Designing a minibinder against heat shock protein 15

The site on heat shock protein 15 poses a mixed chemical problem: a binder has to cover the nonpolar surfaces of alanine, valine, methionine and proline while accommodating the charged side chains around them. Burying hydrocarbon generally pays, but stripping water from a charge is costly unless a partner replaces it.

The target sequence is: MANNSKELVELRLDKWLWASRFFKTRAMAVEAISGGKVHLNGVRVKPARVVRCDDELNITRGVERFHVTVKGLNDKRRPAKEAVLLYEETEESIKIREDAKELNRLQSANIKLPTQKPNKRDRRLMDRFKGRSD

The starting design, a helical minibinder of 89 residues, is: SEEERIIYEALEDNIRLKAEGERLLEQGDVEGARAKADEMAANQKAGVAAQIAANAKYPDYDEELDEKLNEPNDRKMKDLDELEERIAQ

Computed backbone of the complex, before any changes:
Amino acid sequence: MANNSKELVELRLDKWLWASRFFKTRAMAVEAISGGKVHLNGVRVKPARVVRCDDELNITRGVERFHVTVKGLNDKRRPAKEAVLLYEETEESIKIREDAKELNRLQSANIKLPTQKPNKRDRRLMDRFKGRSD
Amino acid sequence: SEEERIIYEALEDNIRLKAEGERLLEQGDVEGARAKADEMAANQKAGVAAQIAANAKYPDYDEELDEKLNEPNDRKMKDLDELEERIAQ
Repeated sequence: MANNSKELVELRLDKWLWASRFFKTRAMAVEAISGGKVHLNGVRVKPARVVRCDDELNITRGVERFHVTVKGLNDKRRPAKEAVLLYEETEESIKIREDAKELNRLQSANIKLPTQKPNKRDRRLMDRFKGRSD
Repeated sequence: SEEERIIYEALEDNIRLKAEGERLLEQGDVEGARAKADEMAANQKAGVAAQIAANAKYPDYDEELDEKLNEPNDRKMKDLDELEERIAQ
């Protein structure tokens, strides 16, 4: 019984993370996995490592940490309502993440609000961060 | 663009490095082959970083550019995995 989960019985971790909407692009998922931000069943793995239902993932994305169990596999990136069906996050993980999000919001109110640009954090990172922008 | 240049140059390097690593394995030089795999891994990592940087220049996600750059970076990842698999044998 080599493959035993479903019709789509295995999927690359980088593609699953993208399809599940943990990362905006596959490249970001690949970088996160390679950088040790994603652990599969407690260990670091390669981006091409396959995942199956019931695998556990610890995902670090910026300041957010998620602990989830894989509940479905899909090689398409569907709307968020469907993508959330691919995993189940533990209640403890949700609470810790929401507490950390609130702490960051309070700290940002003291330090970062004056520099906010319309729309996107990505643009802020691009424009301000590396090197000397003029 | 500079990011595209990085990605495609890394692909060309990895094609050469894979062939060198396979030849070293045929000669029994496992440490040499692993050194080539390590270079390939660094190139693959640089290519992924460049793909992310290319899209980060724009306020909105550019799906067409991202899909274009997936191909060479996926190729580097596959080639690296294949060499590492052979080394593990």

All structures here are computed, and each edit's effect is inferred from the predicted complex rather than measured.

At the start, binder helix 2 lays Val48, Gln51 and Ile52 against the target helix carrying Ala27, Met28, Val30 and Glu31. Binder Tyr61, in a loop, and Asp66, in helix 3, meet target Thr25. Further along helix 3, Met77 touches target Val30 and Pro47, while binder Asp74 and Glu84 form salt bridges with target Arg26 and Lys46, respectively. Every edit is made to the binder, on the best design so far, and judged against that design.

Trial 1, p.Gln44His + p.Met77Ile, is expected to give a weaker binder. Binder Gln44, in helix 2, only grazes target Val30, while Met77 rests against it. The variant cannot be placed reliably on the target, and this trial alone cannot apportion the loss.

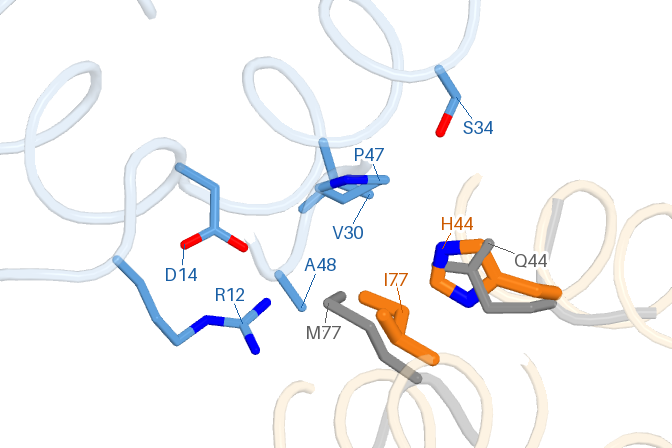
The edits p.Gln44His + p.Met77Ile near target Val30, Ser34 and Pro47, with old side chains gray, new ones orange and target residues blue. Throughout, dashed lines are the polar contacts of just the one model drawn; the text counts only contacts that most of the models share.

In trial 2, p.Ala56Arg + p.Lys57Met, predicted binding is weaker. Neither helix 2 position has a lasting contact with the target beforehand, and the variant's placement is uncertain, so contacts do not explain the result.

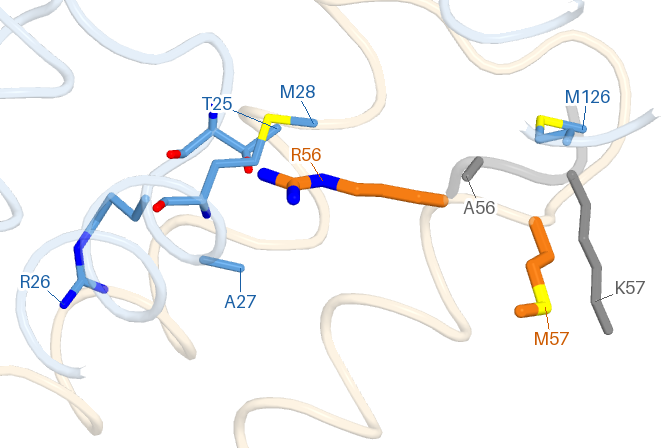
The edits p.Ala56Arg + p.Lys57Met, laid onto the earlier pose, with target Thr25, Ala27 and Met28.

Trial 3, p.Val48Ser + p.Ala56Asp, is a predicted loss. Binder Val48 covers target Ala27 and Val30, a nonpolar patch that a small, polar serine probably suits less well. No dependable complex emerges, and the new aspartate may also contribute.

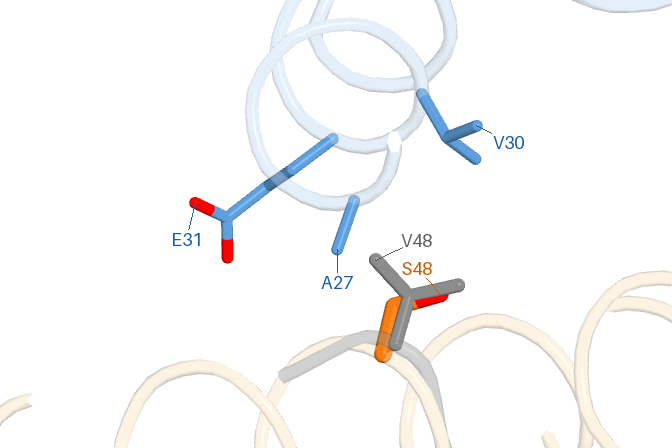
The edit p.Val48Ser, overlaid on the earlier pose beside target Ala27, Val30 and Glu31.

Trial 4, p.Gly47Ala, is predicted to be damaging. Binder Gly47 makes no consistent target contact, yet adding a methyl group leaves the docking uncertain. It might disturb the packing of helix 2 within the binder, but the contacts offer no explanation.

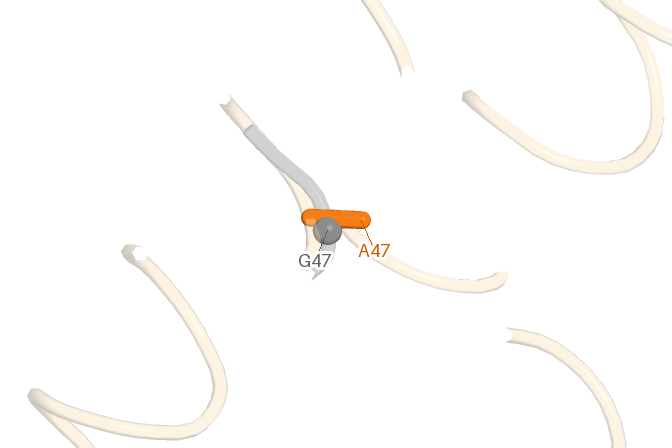
The edit p.Gly47Ala on the earlier pose, with no target residue close enough to draw.

With trial 5, p.Val48Ala + p.Pro59Asp, predicted affinity decreases, and the binder has no clear placement. Alanine, like serine, would offer less surface to target Ala27 and Val30. However, replacing binder Pro59, which has no steady target contact, could also loosen its loop.

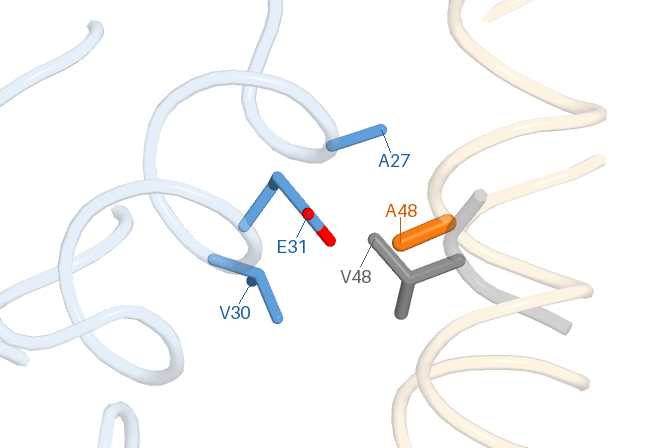
The edit p.Val48Ala beside target Ala27, Val30 and Glu31.

Trial 6, p.Pro59Glu + p.Met77Ile, is expected to produce a weaker binder. One edit puts an acid in place of the loop proline, and the other reshapes the side chain facing target Val30 and Pro47. The new contacts cannot be read reliably, and neither edit is isolated here.

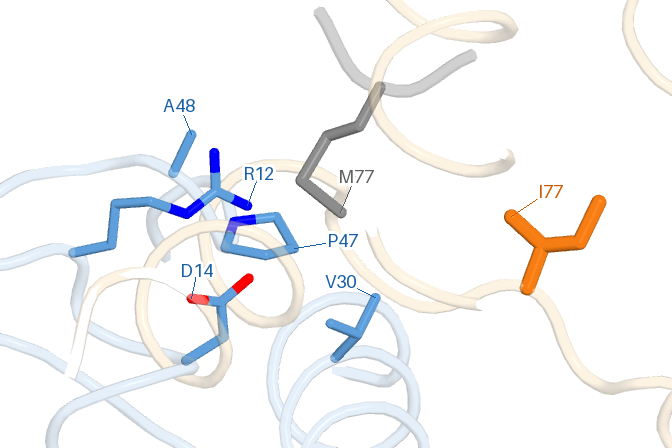
The edit p.Met77Ile, superimposed on the earlier pose near target Arg12, Val30 and Pro47.

In trial 7, p.Asp66Tyr, predicted binding is weaker. Binder Asp66 lies against target Thr25, next to target Arg26. The ring may be too bulky or the negative charge may be missed, though the modelled complex is too uncertain to say. The starting design remains the best so far.

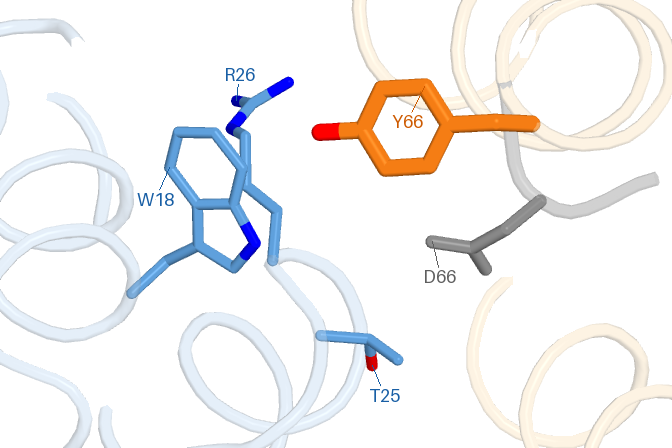
The edit p.Asp66Tyr on the earlier pose, with target Trp18, Thr25 and Arg26.

Trial 8, p.Met77Ile alone, is a large predicted gain and is carried forward. Binder Ile77 keeps the contacts with target Val30 and Pro47 and adds target Arg12 and Ala48, and binder Asp81 now also meets that alanine. The branched, less flexible isoleucine apparently fits this surface better than methionine. Since trials 1 and 6 contain the same edit, their predicted losses point to p.Gln44His and p.Pro59Glu, at least alongside Ile77.

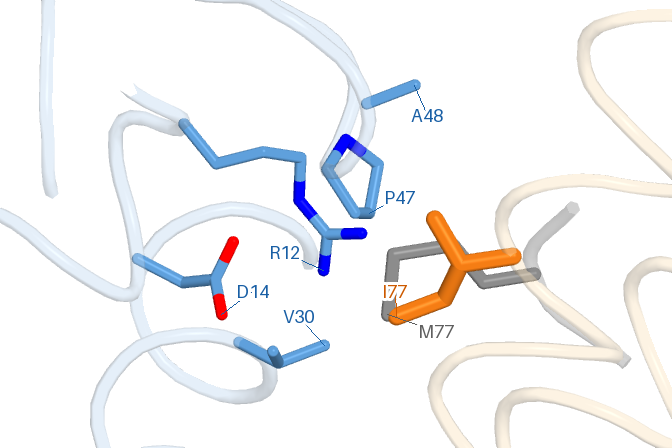
The edit p.Met77Ile among target Arg12, Val30, Pro47 and Ala48.

With trial 9, p.Asp66Glu + p.Asn70His, predicted affinity decreases sharply. In the best design so far, these helix 3 residues rest on target Thr25 and Arg26, respectively. Both replacements are larger and may crowd that stretch, although there is no trustworthy arrangement to inspect.

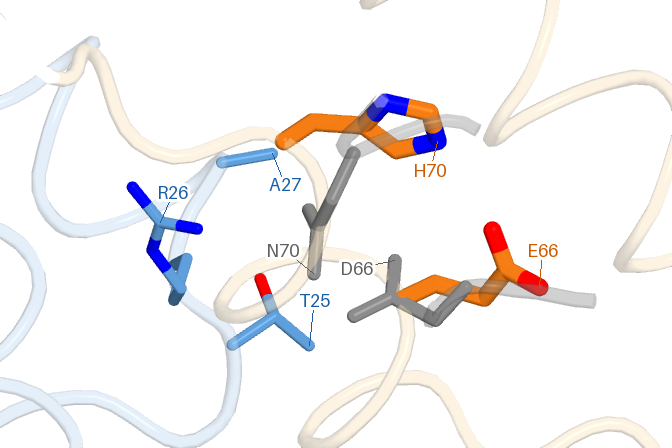
The edits p.Asp66Glu + p.Asn70His, overlaid on the earlier pose by target Thr25, Arg26 and Ala27.

Trial 10, p.Asp38Glu, is predicted to be severely damaging. Binder Asp38, in helix 2, has no regular partner on the target, and glutamate preserves its charge. The binder's placement nevertheless becomes unreliable, which the contacts do not explain.

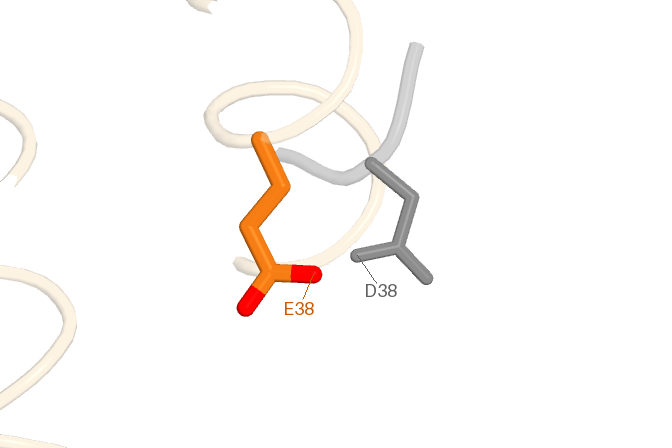
The edit p.Asp38Glu on the earlier pose, with no target residue within drawing distance.

Trial 11, p.Asp66His + p.Glu84Trp, is expected to give a much weaker binder. Tryptophan cannot keep the salt bridge from binder Glu84 to target Lys46, and histidine removes the acid beside target Thr25. Losing both acids near basic target residues is a plausible cause, but the docking is unresolved and the effects cannot be separated.

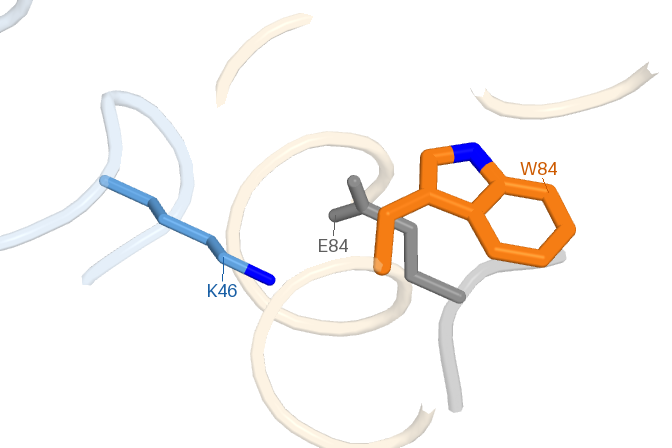
The edit p.Glu84Trp, laid onto the earlier pose beside target Lys46.

In trial 12, p.Asn70Glu, predicted binding is weaker. Binder Glu70 still lies against target Arg26 and forms salt bridges with it and target Lys15. Binder Asp62 also gains a salt bridge to target Lys24 and a contact with target Thr25. These additions do not explain a loss; perhaps the ion pairs fail to repay the cost of desolvating the charges.

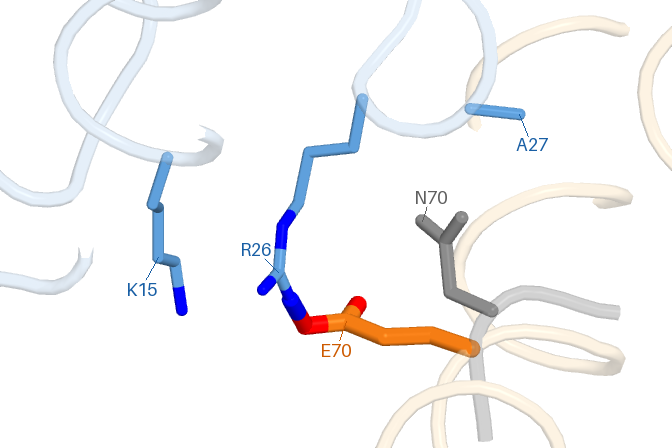
The edit p.Asn70Glu with target Lys15, Arg26 and Ala27.

Trial 13, p.Val48Trp, is a large predicted loss. Binder Val48 by now nestles against target Ala27, Val30 and Glu31, and the variant finds no convincing position. An indole is probably too large for this space. Together with the serine and alanine variants, this suggests a preference for a medium-sized nonpolar side chain.

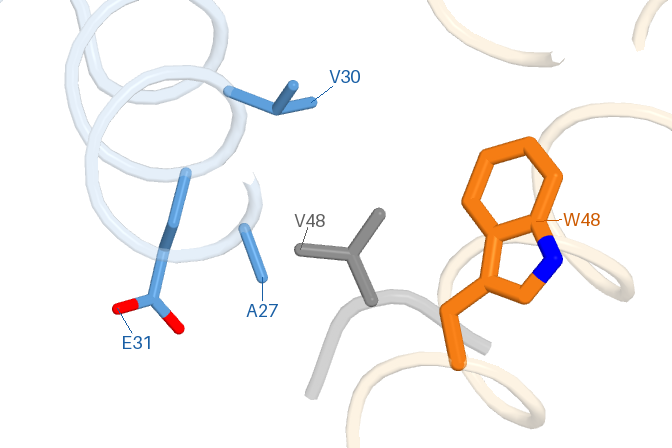
The edit p.Val48Trp, superimposed on the earlier pose by target Ala27, Val30 and Glu31.

Trial 14, p.Ala46Arg + p.Lys76Met, is predicted to be advantageous, and both edits are carried forward. Binder positions 46, in helix 2, and 76, in helix 3, make no persistent target contact before or after. The effect may act through the binder's own stability or charge distribution, but contacts do not account for it, and neither edit can take sole credit.

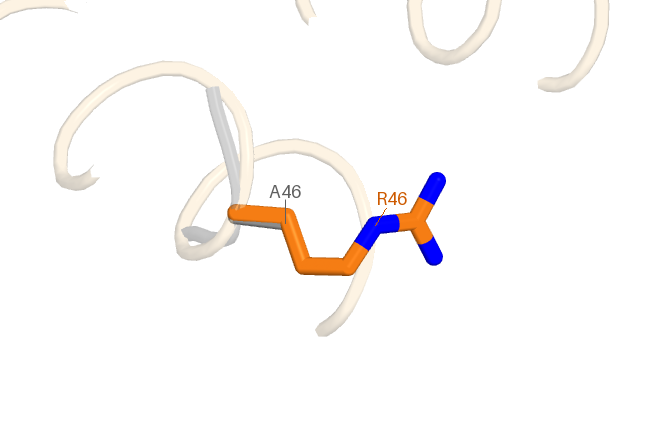
The edit p.Ala46Arg, with no target residue near enough to show.

With trial 15, p.Gln51Ala + p.Ile77Glu, predicted affinity decreases greatly. Binder Ala51 only brushes target Ala27, on which the glutamine rested. Binder Glu77 trades the isoleucine's packing for a salt bridge to target Arg12 and comes close to the like charge of target Asp14. Binder Asp81 and Glu84 lose their packing against target Ala48 and Lys46, respectively.

There are apparent compensations: binder Asn55 reaches target Thr25, binder Tyr61 and Glu63 engage target Trp18, and binder Asp74 is no longer close to target Asp14. They do not suffice. A charge on the nonpolar patch is a likely cause, though the shortened side chain at binder position 51 may share the blame.

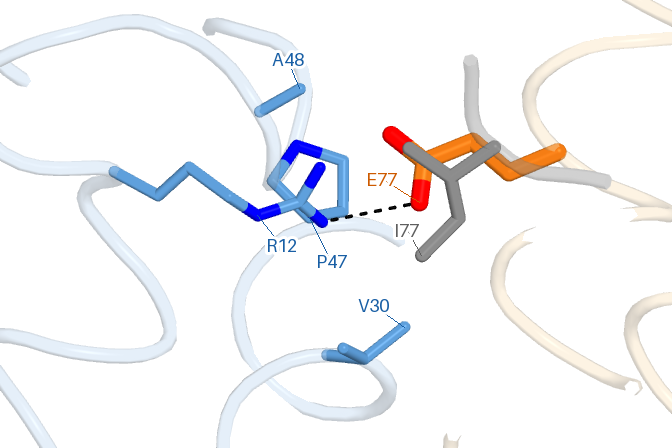
The edit p.Ile77Glu among target Arg12, Val30, Pro47 and Ala48.

In trial 16, p.Asn70Gln, predicted binding is much weaker. Glutamine retains the amide and the contact with target Arg26, but binder Ile77 loses touch with target Arg12. The extra methylene may shift how helix 3 sits. Histidine and glutamate are also larger than asparagine, so a size limit would fit every variant tried here.

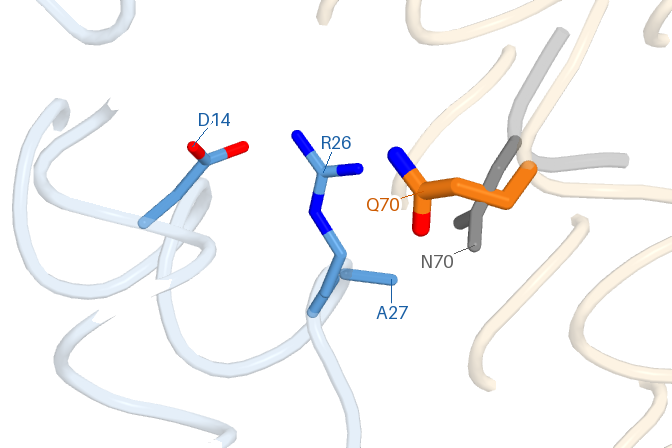
The edit p.Asn70Gln with target Asp14, Arg26 and Ala27.

Trial 17, p.Ile52Glu, is predicted to be highly damaging. Binder Ile52 spans target Ala27, Met28 and Glu31, and the variant has no well-defined docking. Glutamate would remove nonpolar surface and bring an acid toward target Glu31, both probably unfavorable.

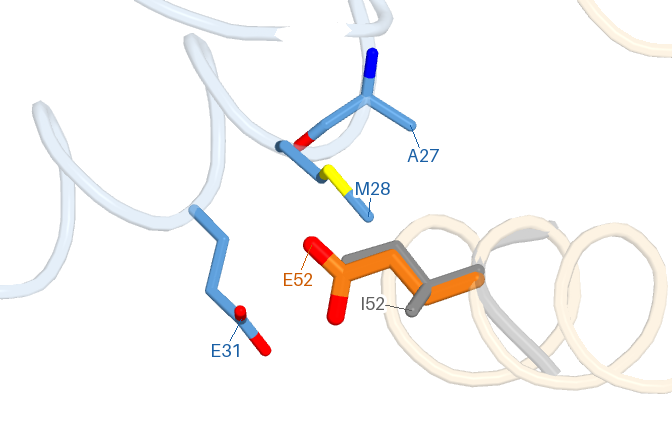
The edit p.Ile52Glu, overlaid on the earlier pose near target Ala27, Met28 and Glu31.

The best design overall comes from trial 14 and carries p.Ala46Arg + p.Lys76Met + p.Met77Ile. Its interface is modelled with confidence, and it is expected to be a much stronger binder than the starting design.

Its sequence is: SEEERIIYEALEDNIRLKAEGERLLEQGDVEGARAKADEMAANQKRGVAAQIAANAKYPDYDEELDEKLNEPNDRMIKDLDELEERIAQ

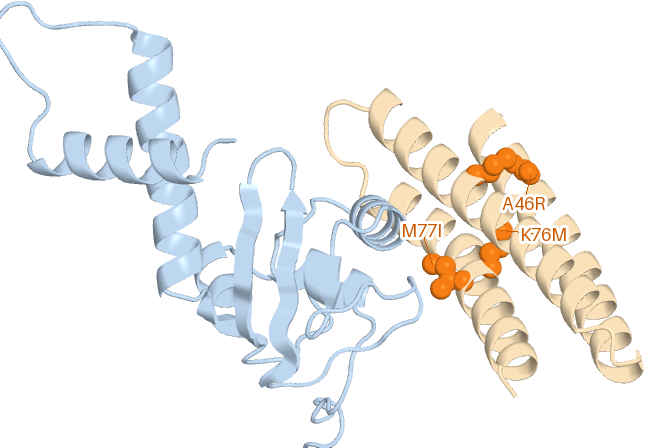
The whole final complex, with the target pale blue, the binder pale orange and side chains that differ from the start as orange spheres.

Against this target, the predictions favor branched nonpolar side chains at the heart of the interface. Binder Val48 and Ile52, helped by Gln51, cover the target helix around Ala27, and binder Ile77 fits against target Arg12, Val30, Pro47 and Ala48. Around these, they favor well-placed polar groups on helix 3: a short amide, Asn70, against target Arg26, and acids, with binder Asp74 pairing with target Arg12 and Arg26, binder Asp81 touching target Ala48, and binder Glu84 pairing with target Lys46. Away from the contacts, they favor binder Arg46 and Met76 together, and keeping binder Asp38, Gly47 and Pro59.

The predictions argue against much larger or, less certainly, smaller side chains at binder position 48, larger ones at 66 and 70, and acids at 52 and probably 77. They also give no reason to collect extra salt bridges at the expense of a close fit.